# Antibody Fv designs against a BLUF domain-containing protein

The target is a BLUF domain-containing protein from unclassified Bacterioplanoides.

Target sequence (residues cited without a prefix): MPLVRLIYASKKTEDWNDSELESVIKSAQEHNHRHLVTGCLCFNRKYFMQCLEGSRSQVNLIYNRIIQDKRHKEVELMCYQYIDERDFGEWDMYYVPDSKITQELILKYSGVNDLDPYAMTNTGALRFLKEAVEQTSGIRT

Starting Fv (heavy chain H:, light chain L:, each numbered sequentially): VH: DVQLQESGPSLVKPSQTLSLTCSVTGDTIFWNVWSWIRKFPGNRLEYMGYVFLAGLIQYNPSLKSRISITRDTSKNQYYLDLNSVTTEDTATYYCANTDSDYWGQGTLVTVSA VL: DIVLTQSPATLSVTPGNSVSLSCRASQSVNKVLHWYQQKSHESPRLLIKYASNLASGIPSRFSGSGSGTDFTLSINSVETEDFGMYFCQQSRNFPYTFGGGTKLEIK

Co-folded model of the target and the binder:
């Protein structure tokens, strides 16, 4: 099964319940670990941006669940590509909440001083995520 | 403005469990990483561990199975439990969000017979 | 564990002079190295984040530099309120670690 990379952005809904997010993330951690899906999740209180790397079948399955999830909206696929090797393979998922990202890094890839994935180009989003992993103290599983 | 306040005993006997509470006001604890850091006599700082959402925790290996850090988002509090303390655990204990540079004022805990 | 070695242990300075404090890591921490000030009976206060980013509300006389294993905190024209302990801290690899500190005191 070939390796793929998928990057998407999404917005929290107005009816967001923080405890629901916690349960969804816990379930996703178990699924991703079992199926060798790795990546990076950057977020703030409004937006999510996630990179998923893994087998084509598992990444597609996860993305289909993501787009059907009513707890977020305006899910935009930013990148879907076949890859020869993982960029985010050293851990199951690397979490980078907004508080761990410097203003310098945000402004390098965004026209605004806020983590807003909808303000990034597709190649800019990938470069941002790679630099965030290398240059911050994010949370590993 | 965000404020952190440690609470708990100032004196604990050897072999007992040290339990501290950090109360946070001004923002929800849900989205951030919350730490316990201690300062020993002689100005040595030790990062004890952190708690984040979804069971994402890390504990300093020097504390191994003695440490537990938990959170209760409904109370906006997080907690330190340190088991089987010795006099070497005497220190000032801080709760902190180091990403945003929020610190409690610190609480001195003495472990003494 | 990544060991952070700070030097000198004590630095005596006349107000108005400039100083540099050193922090050396036992292995690379990229730029994930922070500088704190701690005065007697106070909590630590962040000065520099990610090697060189000045923290909010910190005077511009403070600056940081370095990457990898060698880092420097510089204070141009030291003021009397700058006395106290200075710690470097890495958060690249868990467990996060602090240096042993440099005491800045009036000469």
């Amino acid at each position: 099964m070939p390796l793929v990379r998928l990057i998407y952005a999404s917005k929290k809904t107005e009816d967001w319940n923080d405890s629901e997010l916690e349960s969804v993330i816990k379930s996703a951690q178990e699924h991703n670990h079992r199926h060798l899906v790795t990546g990076c999740l950057c977020f703030n209180r409004k937006y999510f941006m996630q990179c998923l790397e893994g087998s084509r079948s598992q990444v597609n399955l996860i993305y289909n669940r993501i787009i059907q999830d009513k707890r977020h909206k305006e899910v935009e696929l930013m990148c879907y590509q076949y890859i020869d090797e993982r960029d985010f393979g050293e851990w199951d998922m690397y979490y980078v909440p907004d508080s761990k990202i410097t203003q310098e890094l945000i402004l390098k890839y965004s026209g605004v001083n806020d983590l807003d994935p909808y303000a990034m180009t597709n190649t800019g989003a990938l470069r941002f995520l790679k630099e965030a992993v290398e240059q911050t103290s994010g949370i590993r599983t | 403005d965000v404020q952190l306040q440690e609470s708990g005993p100032s004196l604990v006997k050897p072999s007992q469990t040290l339990s501290l509470t950090c109360s946070v006001t001004g923002d929800t604890i849900f989205w951030n990483v919350w730490s316990w850091i201690r300062k020993f006599p002689g100005n040595r700082l030790e990062y004890m561990g952190y708690v984040f959402l979804a069971g994402l925790i890390q504990y300093n290996p020097s504390l191994k199975s003695r440490i537990s850090i938990t959170r209760d988002t409904s109370k906006n509090q997080y907690y330190l439990d340190l088991n089987s303390v010795t006099t070497e655990d005497t220190a000032t204990y801080y709760c902190a969000n180091t990403d945003s540079d929020y610190w409690g004022q610190g609480t001195l805990v003495t472990v003494s017979a | 564990d990544i060991v952070l070695t700070q030097s000198p242990a004590t630095l005596s300075v006349t107000p108005g002079n400039s100083v540099s404090l050193s922090c050396r890591a036992s292995q690379s921490v990229n730029k994930v190295l922070h500088w704190y000030q701690q005065k007697s009976h106070e909590s630590p206060r962040l000065l520099i984040k990610y090697a060189s980013n000045l923290a909010s509300g910190i005077p511009s006389r403070f600056s940081g530099s370095g990457s990898g294993t060698d880092f420097t905190l510089s204070i141009n024209s030291v003021e009397t309120e700058d006395f106290g302990m200075y710690f470097c801290q890495q958060s690249r690899n868990f467990p996060y670690t602090f240096g042993g500190g440099t005491k800045l005191e009036i000469k």

All structures and effects on binding described here are computer predictions, not measurements.

## 1. H:Phe52 and L:Tyr50

The first design has leucine in place of H:Phe52 and phenylalanine in place of L:Tyr50. In CDR-H2, H:Phe52 lies against the target's Phe43, Pro97 and Ile139. In CDR-L2, L:Tyr50 hydrogen-bonds to Ser137 and the Lys100 backbone, and touches Thr102, Gln135 and Thr136.

The pair is predicted to weaken binding severely, so the starting Fv remains the parent sequence. The leucine misses Phe43, while the phenylalanine, lacking a hydroxyl, loses both hydrogen bonds and the Thr136 contact. Either mutation could be responsible.

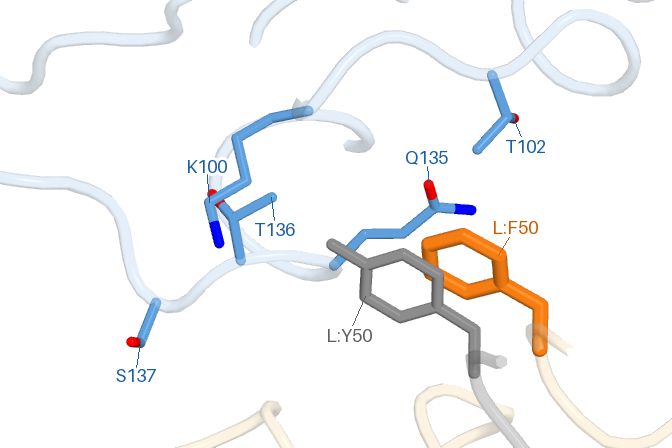
Phenylalanine in place of L:Tyr50 near Lys100, Thr102, Gln135, Thr136 and Ser137, with the old side chain gray, the new one orange and target residues blue. Here and below, any dashes link polar atoms that lie close in one sampled model; the description keeps to bonds found in a majority of the models.

## 2. L:Tyr50

Here the only mutation is leucine in place of L:Tyr50, the ring that bonds to Ser137 and the Lys100 backbone.

Weaker binding is predicted, and the parent sequence stays. Leucine touches only Gln135, and in CDR-L1, L:Asn30 loses its hydrogen bond to the Glu134 backbone and L:Val32 its contact with Thr136. This polar patch probably needs tyrosine's reach and hydroxyl.

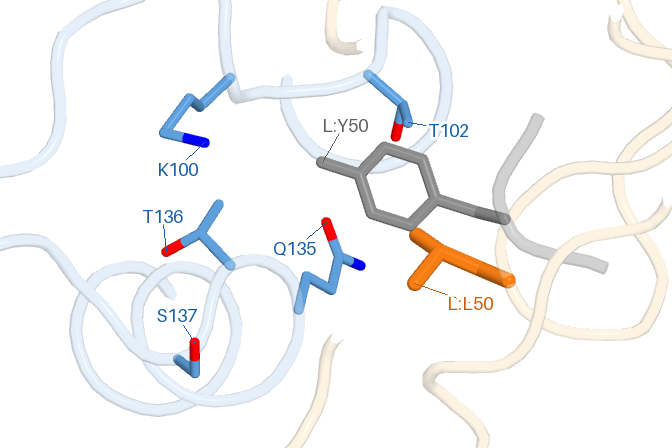
Leucine in place of L:Tyr50, with Lys100, Thr102, Gln135, Thr136 and Ser137.

## 3. H:Asp27

This design puts glutamine in place of H:Asp27, a CDR-H1 residue that forms a salt bridge with Arg45.

The mutation is predicted to be damaging and is dropped. Glutamine finds no lasting partner, and H:Trp31 also loses contact with Arg45. The negative charge may hold the arginine where the tryptophan can lie against it.

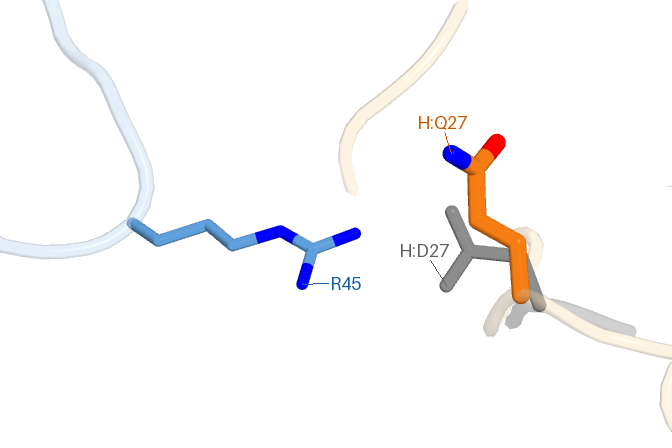
Glutamine in place of H:Asp27, with Arg45.

## 4. L:Arg92

In CDR-L3, L:Arg92 hydrogen-bonds to the backbone of Val133 and Glu134 at the end of a target helix. The design has lysine in its place.

Although the charge is preserved, the change is predicted to weaken binding and is not kept. Lysine merely grazes Ser137. L:Ser91 gains a backbone hydrogen bond to Ser137, but L:Asn30 and L:Val32 lose Glu134 and Thr136 respectively. Arginine's long, branched array of hydrogen-bond donors likely suits the backbone carbonyls better than a single amine.

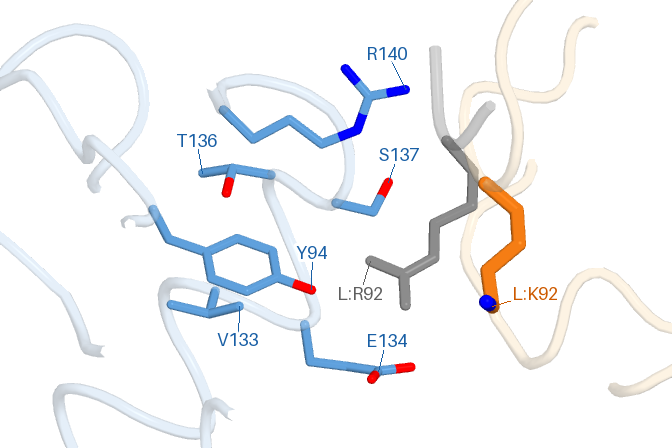
Lysine in place of L:Arg92, with Tyr94, Val133, Glu134, Thr136, Ser137 and Arg140.

## 5. H:Ser100 and H:Asp101

CDR-H3 receives tyrosine in place of H:Ser100 and glycine in place of H:Asp101. The serine only brushes the target's Ser99, and the aspartate has no steady contact.

Together they are predicted to strengthen binding, and this design becomes the parent sequence. H:Tyr100 rests against Ser99, whose hydrogen bond passes from H:Asn32 to H:Asp99. H:Gly101 makes no lasting contact. The ring may add buried surface and the glycine may let the loop adjust, but their contributions cannot be separated.

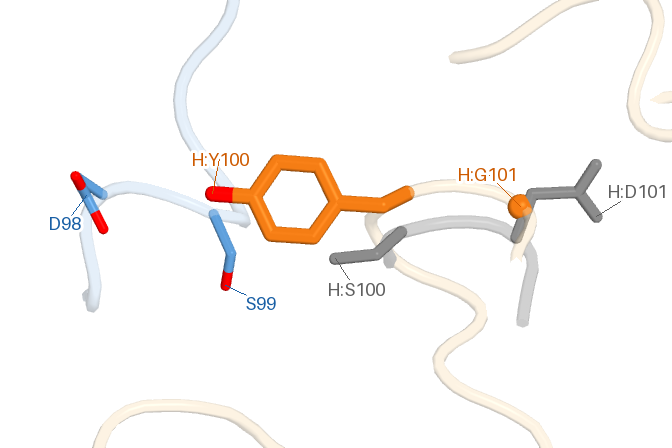
Tyrosine in place of H:Ser100 and glycine in place of H:Asp101, with the target's Asp98 and Ser99.

## 6. L:Tyr50 and L:Arg92

The mutations are asparagine in place of L:Tyr50 and histidine in place of L:Arg92. In the current parent sequence, the tyrosine lies against Thr102 and Thr136, and the arginine bonds to the Val133 backbone.

This combination is predicted to be damaging, and neither mutation is carried forward. Asparagine keeps only Thr102. Histidine loses Val133, although its backbone and that of L:Ser91 now bond to Ser137. Both side chains are shorter, so lost reach at either position is a plausible cause.

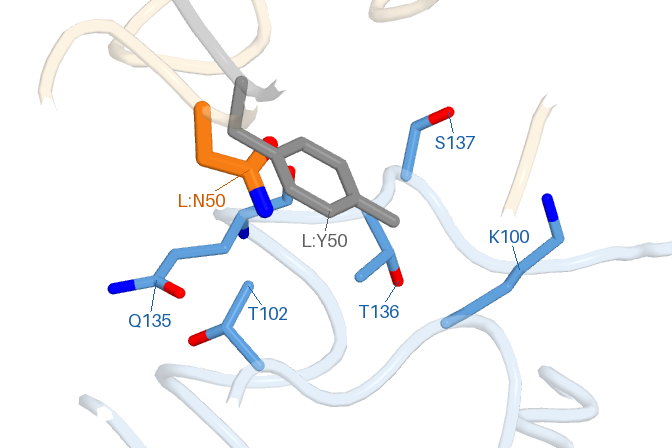
Asparagine in place of L:Tyr50, with Lys100, Thr102, Gln135, Thr136 and Ser137.

## 7. L:Ser91

Next comes glycine in place of L:Ser91, a CDR-L3 residue in slight contact with Ser137.

The mutation is predicted to be tolerated, with essentially no change in binding, and the parent sequence is retained. Glycine makes the same glancing contact, suggesting that the serine side chain contributes little.

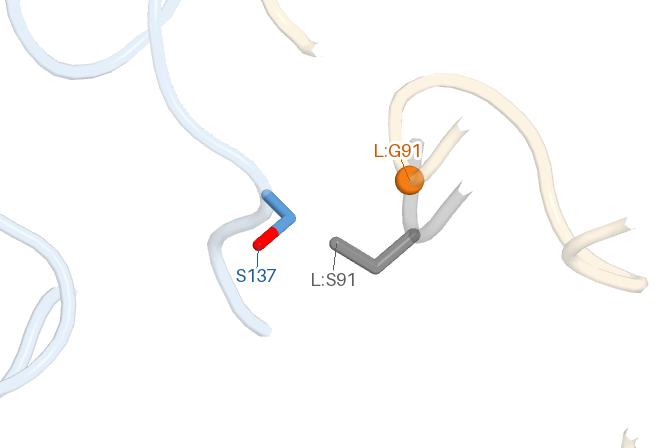
Glycine in place of L:Ser91, with Ser137.

## 8. H:Asp99

This design carries tryptophan in place of H:Asp99. The CDR-H3 aspartate sits against the target's Ser99 and Lys100, hydrogen-bonding to the former and forming a salt bridge with the latter.

The prediction is for much weaker binding, and the aspartate stays. No reliable bound structure emerges, so the new contacts are unknown. A bulky, neutral ring cannot supply the salt bridge and may not fit.

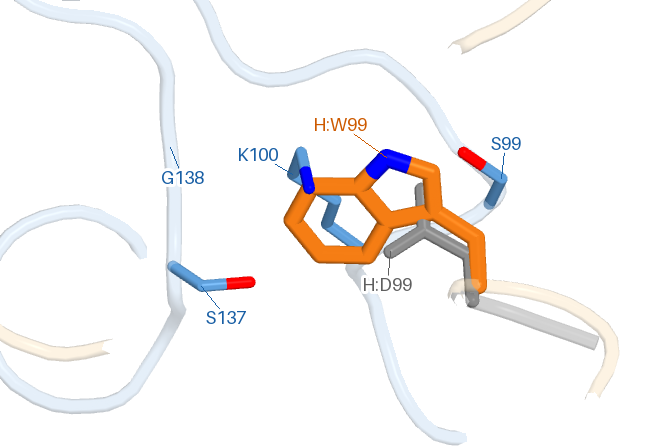
Tryptophan in place of H:Asp99, overlaid on the parent sequence's pose, with the target's Ser99, Lys100, Ser137 and Gly138.

## 9. H:Asp99

Glutamate in place of H:Asp99 lengthens the side chain that pairs with Ser99 and Lys100 while keeping its charge.

It is predicted to be severely damaging and is set aside. The Lys100 salt bridge survives, but contact with Ser99 disappears. H:Tyr50 also loses Ile139, and L:Val32 loses Ser137. Charge alone appears insufficient: the extra methylene probably misplaces the carboxylate and disturbs nearby packing.

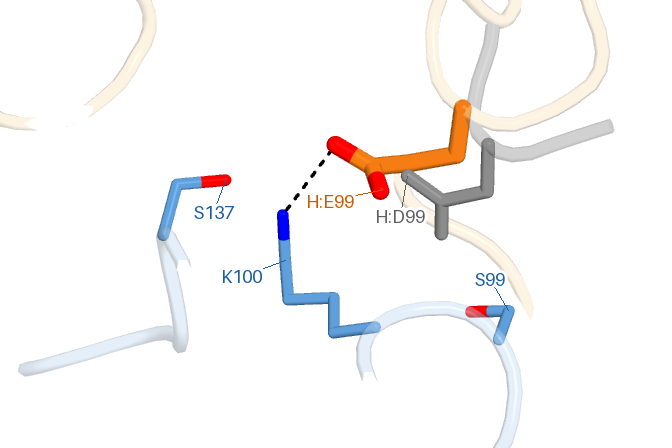
Glutamate in place of H:Asp99, with the target's Ser99, Lys100 and Ser137.

## 10. H:Leu53

In CDR-H2, H:Leu53 nestles against Ile25 on a target helix and Phe43 on a strand. Here lysine takes its place.

This is predicted to weaken binding greatly, leaving the parent sequence unchanged. The complex cannot be modelled with confidence. A likely reason is the cost of burying a charge against hydrophobic side chains.

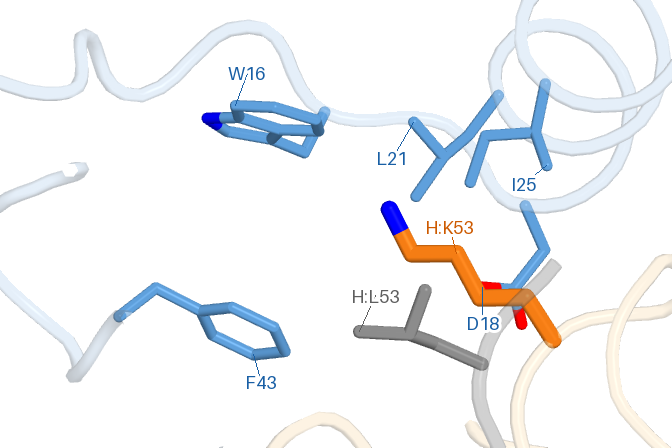
Lysine in place of H:Leu53, overlaid on the parent sequence's pose, with Trp16, Asp18, Leu21, Ile25 and Phe43.

## 11. H:Tyr50 and L:Asn93

The design combines tryptophan in place of H:Tyr50 with threonine in place of L:Asn93. The CDR-H2 tyrosine touches Ile139, while the CDR-L3 asparagine has no stable partner.

Binding is predicted to weaken, so both mutations are dropped. Tryptophan still touches Ile139 and threonine remains unengaged, but L:Val32 loses Thr136 and Ser137. The larger ring might displace this target loop, though the contacts do not show which mutation is responsible.

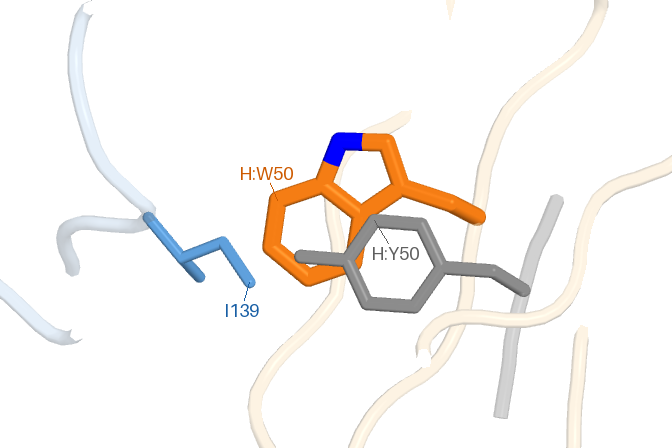
Tryptophan in place of H:Tyr50, with Ile139.

## 12. H:Asp99

This design has glutamine in place of H:Asp99, offering a neutral amide where the carboxylate meets Ser99 and Lys100.

A large loss of binding is predicted, and the parent sequence stands. The bound arrangement is too uncertain to interpret. Taken with tryptophan and glutamate, the result suggests that this site needs aspartate's short length, probably along with its charge.

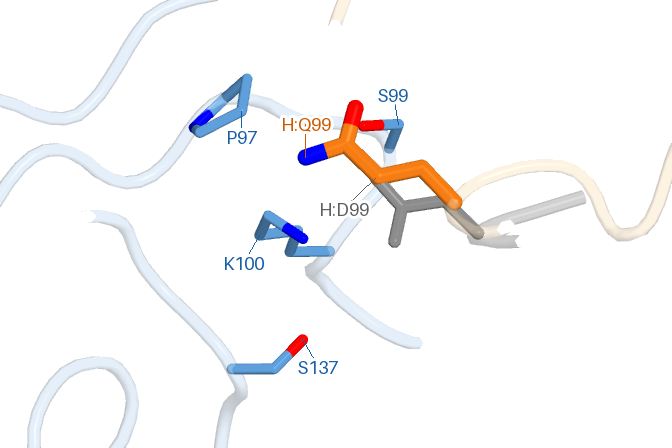
Glutamine in place of H:Asp99, overlaid on the parent sequence's pose, with the target's Pro97, Ser99, Lys100 and Ser137.

## 13. L:Asn53

The mutation is leucine in place of L:Asn53, a CDR-L2 residue that skims Thr102 and Glu104.

It is predicted to be tolerated, leaving binding about the same, and is not adopted. Leucine makes fuller contact with Thr102, but such packing at the edge of the interface seems to be worth little.

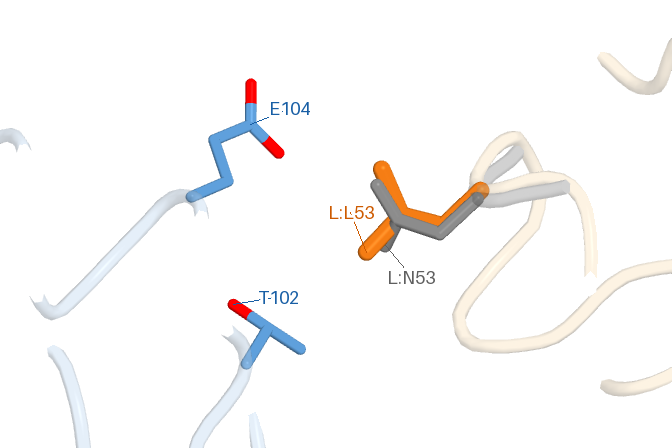
Leucine in place of L:Asn53, with Thr102 and Glu104.

## 14. L:Asn93

Aspartate in place of L:Asn93 adds a negative charge at a CDR-L3 position with no steady target contact.

The mutation is predicted to be advantageous, and the design becomes the parent sequence. L:Asp93 forms a salt bridge with Arg140. The backbone of L:Lys31 also gains a hydrogen bond to Gln135, and L:Asn53 settles against Thr102. The new charge pair probably anchors the target's C-terminal tail, and may offset repulsion between Arg140 and the nearby L:Arg92.

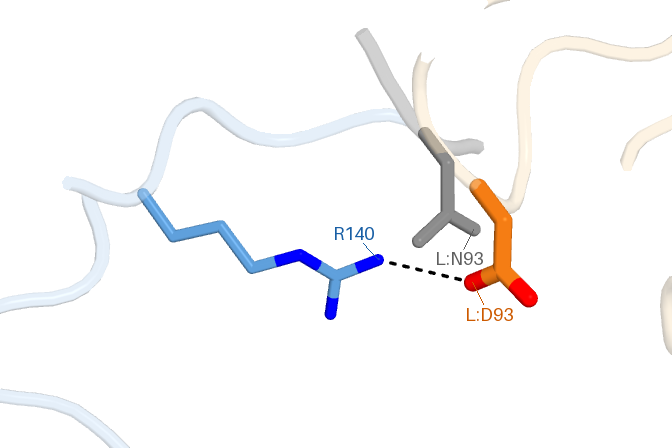
Aspartate in place of L:Asn93, with Arg140.

## The best design

Design 14 is the best overall, carrying H:Tyr100, H:Gly101 and L:Asp93. It is predicted to bind much more strongly than the starting Fv, and its interface is modelled with confidence.

Final sequence: VH: DVQLQESGPSLVKPSQTLSLTCSVTGDTIFWNVWSWIRKFPGNRLEYMGYVFLAGLIQYNPSLKSRISITRDTSKNQYYLDLNSVTTEDTATYYCANTDYGYWGQGTLVTVSA VL: DIVLTQSPATLSVTPGNSVSLSCRASQSVNKVLHWYQQKSHESPRLLIKYASNLASGIPSRFSGSGSGTDFTLSINSVETEDFGMYFCQQSRDFPYTFGGGTKLEIK

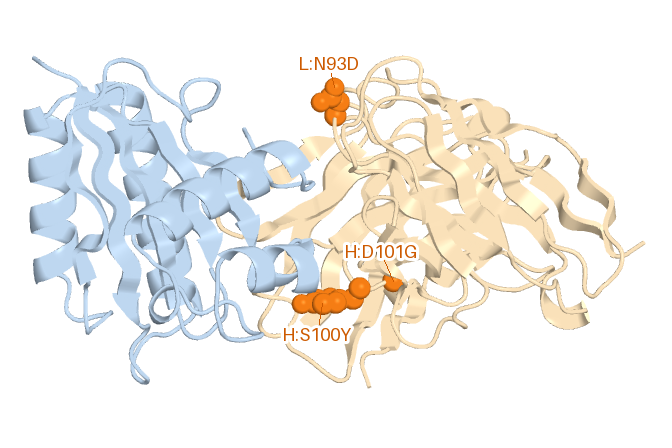
The final complex, with the target pale blue, the binder pale orange and side chains that differ from the start as orange spheres.

## What this target wants from a binder

The predictions favor hydrophobic side chains over the target's Leu21, Ile25, Phe43, Pro97 and Ile139. H:Leu53 and H:Phe52 cover much of this surface, although the phenylalanine is never changed alone. H:Phe30, H:Trp31 and H:Leu56 add packing but are untested, as is the H:Arg71 salt bridge with Glu22.

Around this patch, they favor acidic residues facing the target's basic ones: H:Asp27 for Arg45, H:Asp99 for Lys100 and L:Asp93 for Arg140. Along the stretch from Val133 to Ser137, they prefer the long hydrogen-bonding side chains of L:Tyr50 and L:Arg92. H:Tyr100, against Ser99, and H:Gly101 are supported as a pair.

The predictions argue against lengthening H:Asp99, neutralizing H:Asp27, putting lysine at H:53, or replacing L:Tyr50 or L:Arg92 with shorter residues. Even conservative swaps can be costly where geometry matters. Tryptophan at H:50 with threonine at L:93 is also disfavored, while L:91 and L:53 accept the changes tried without predicted gain.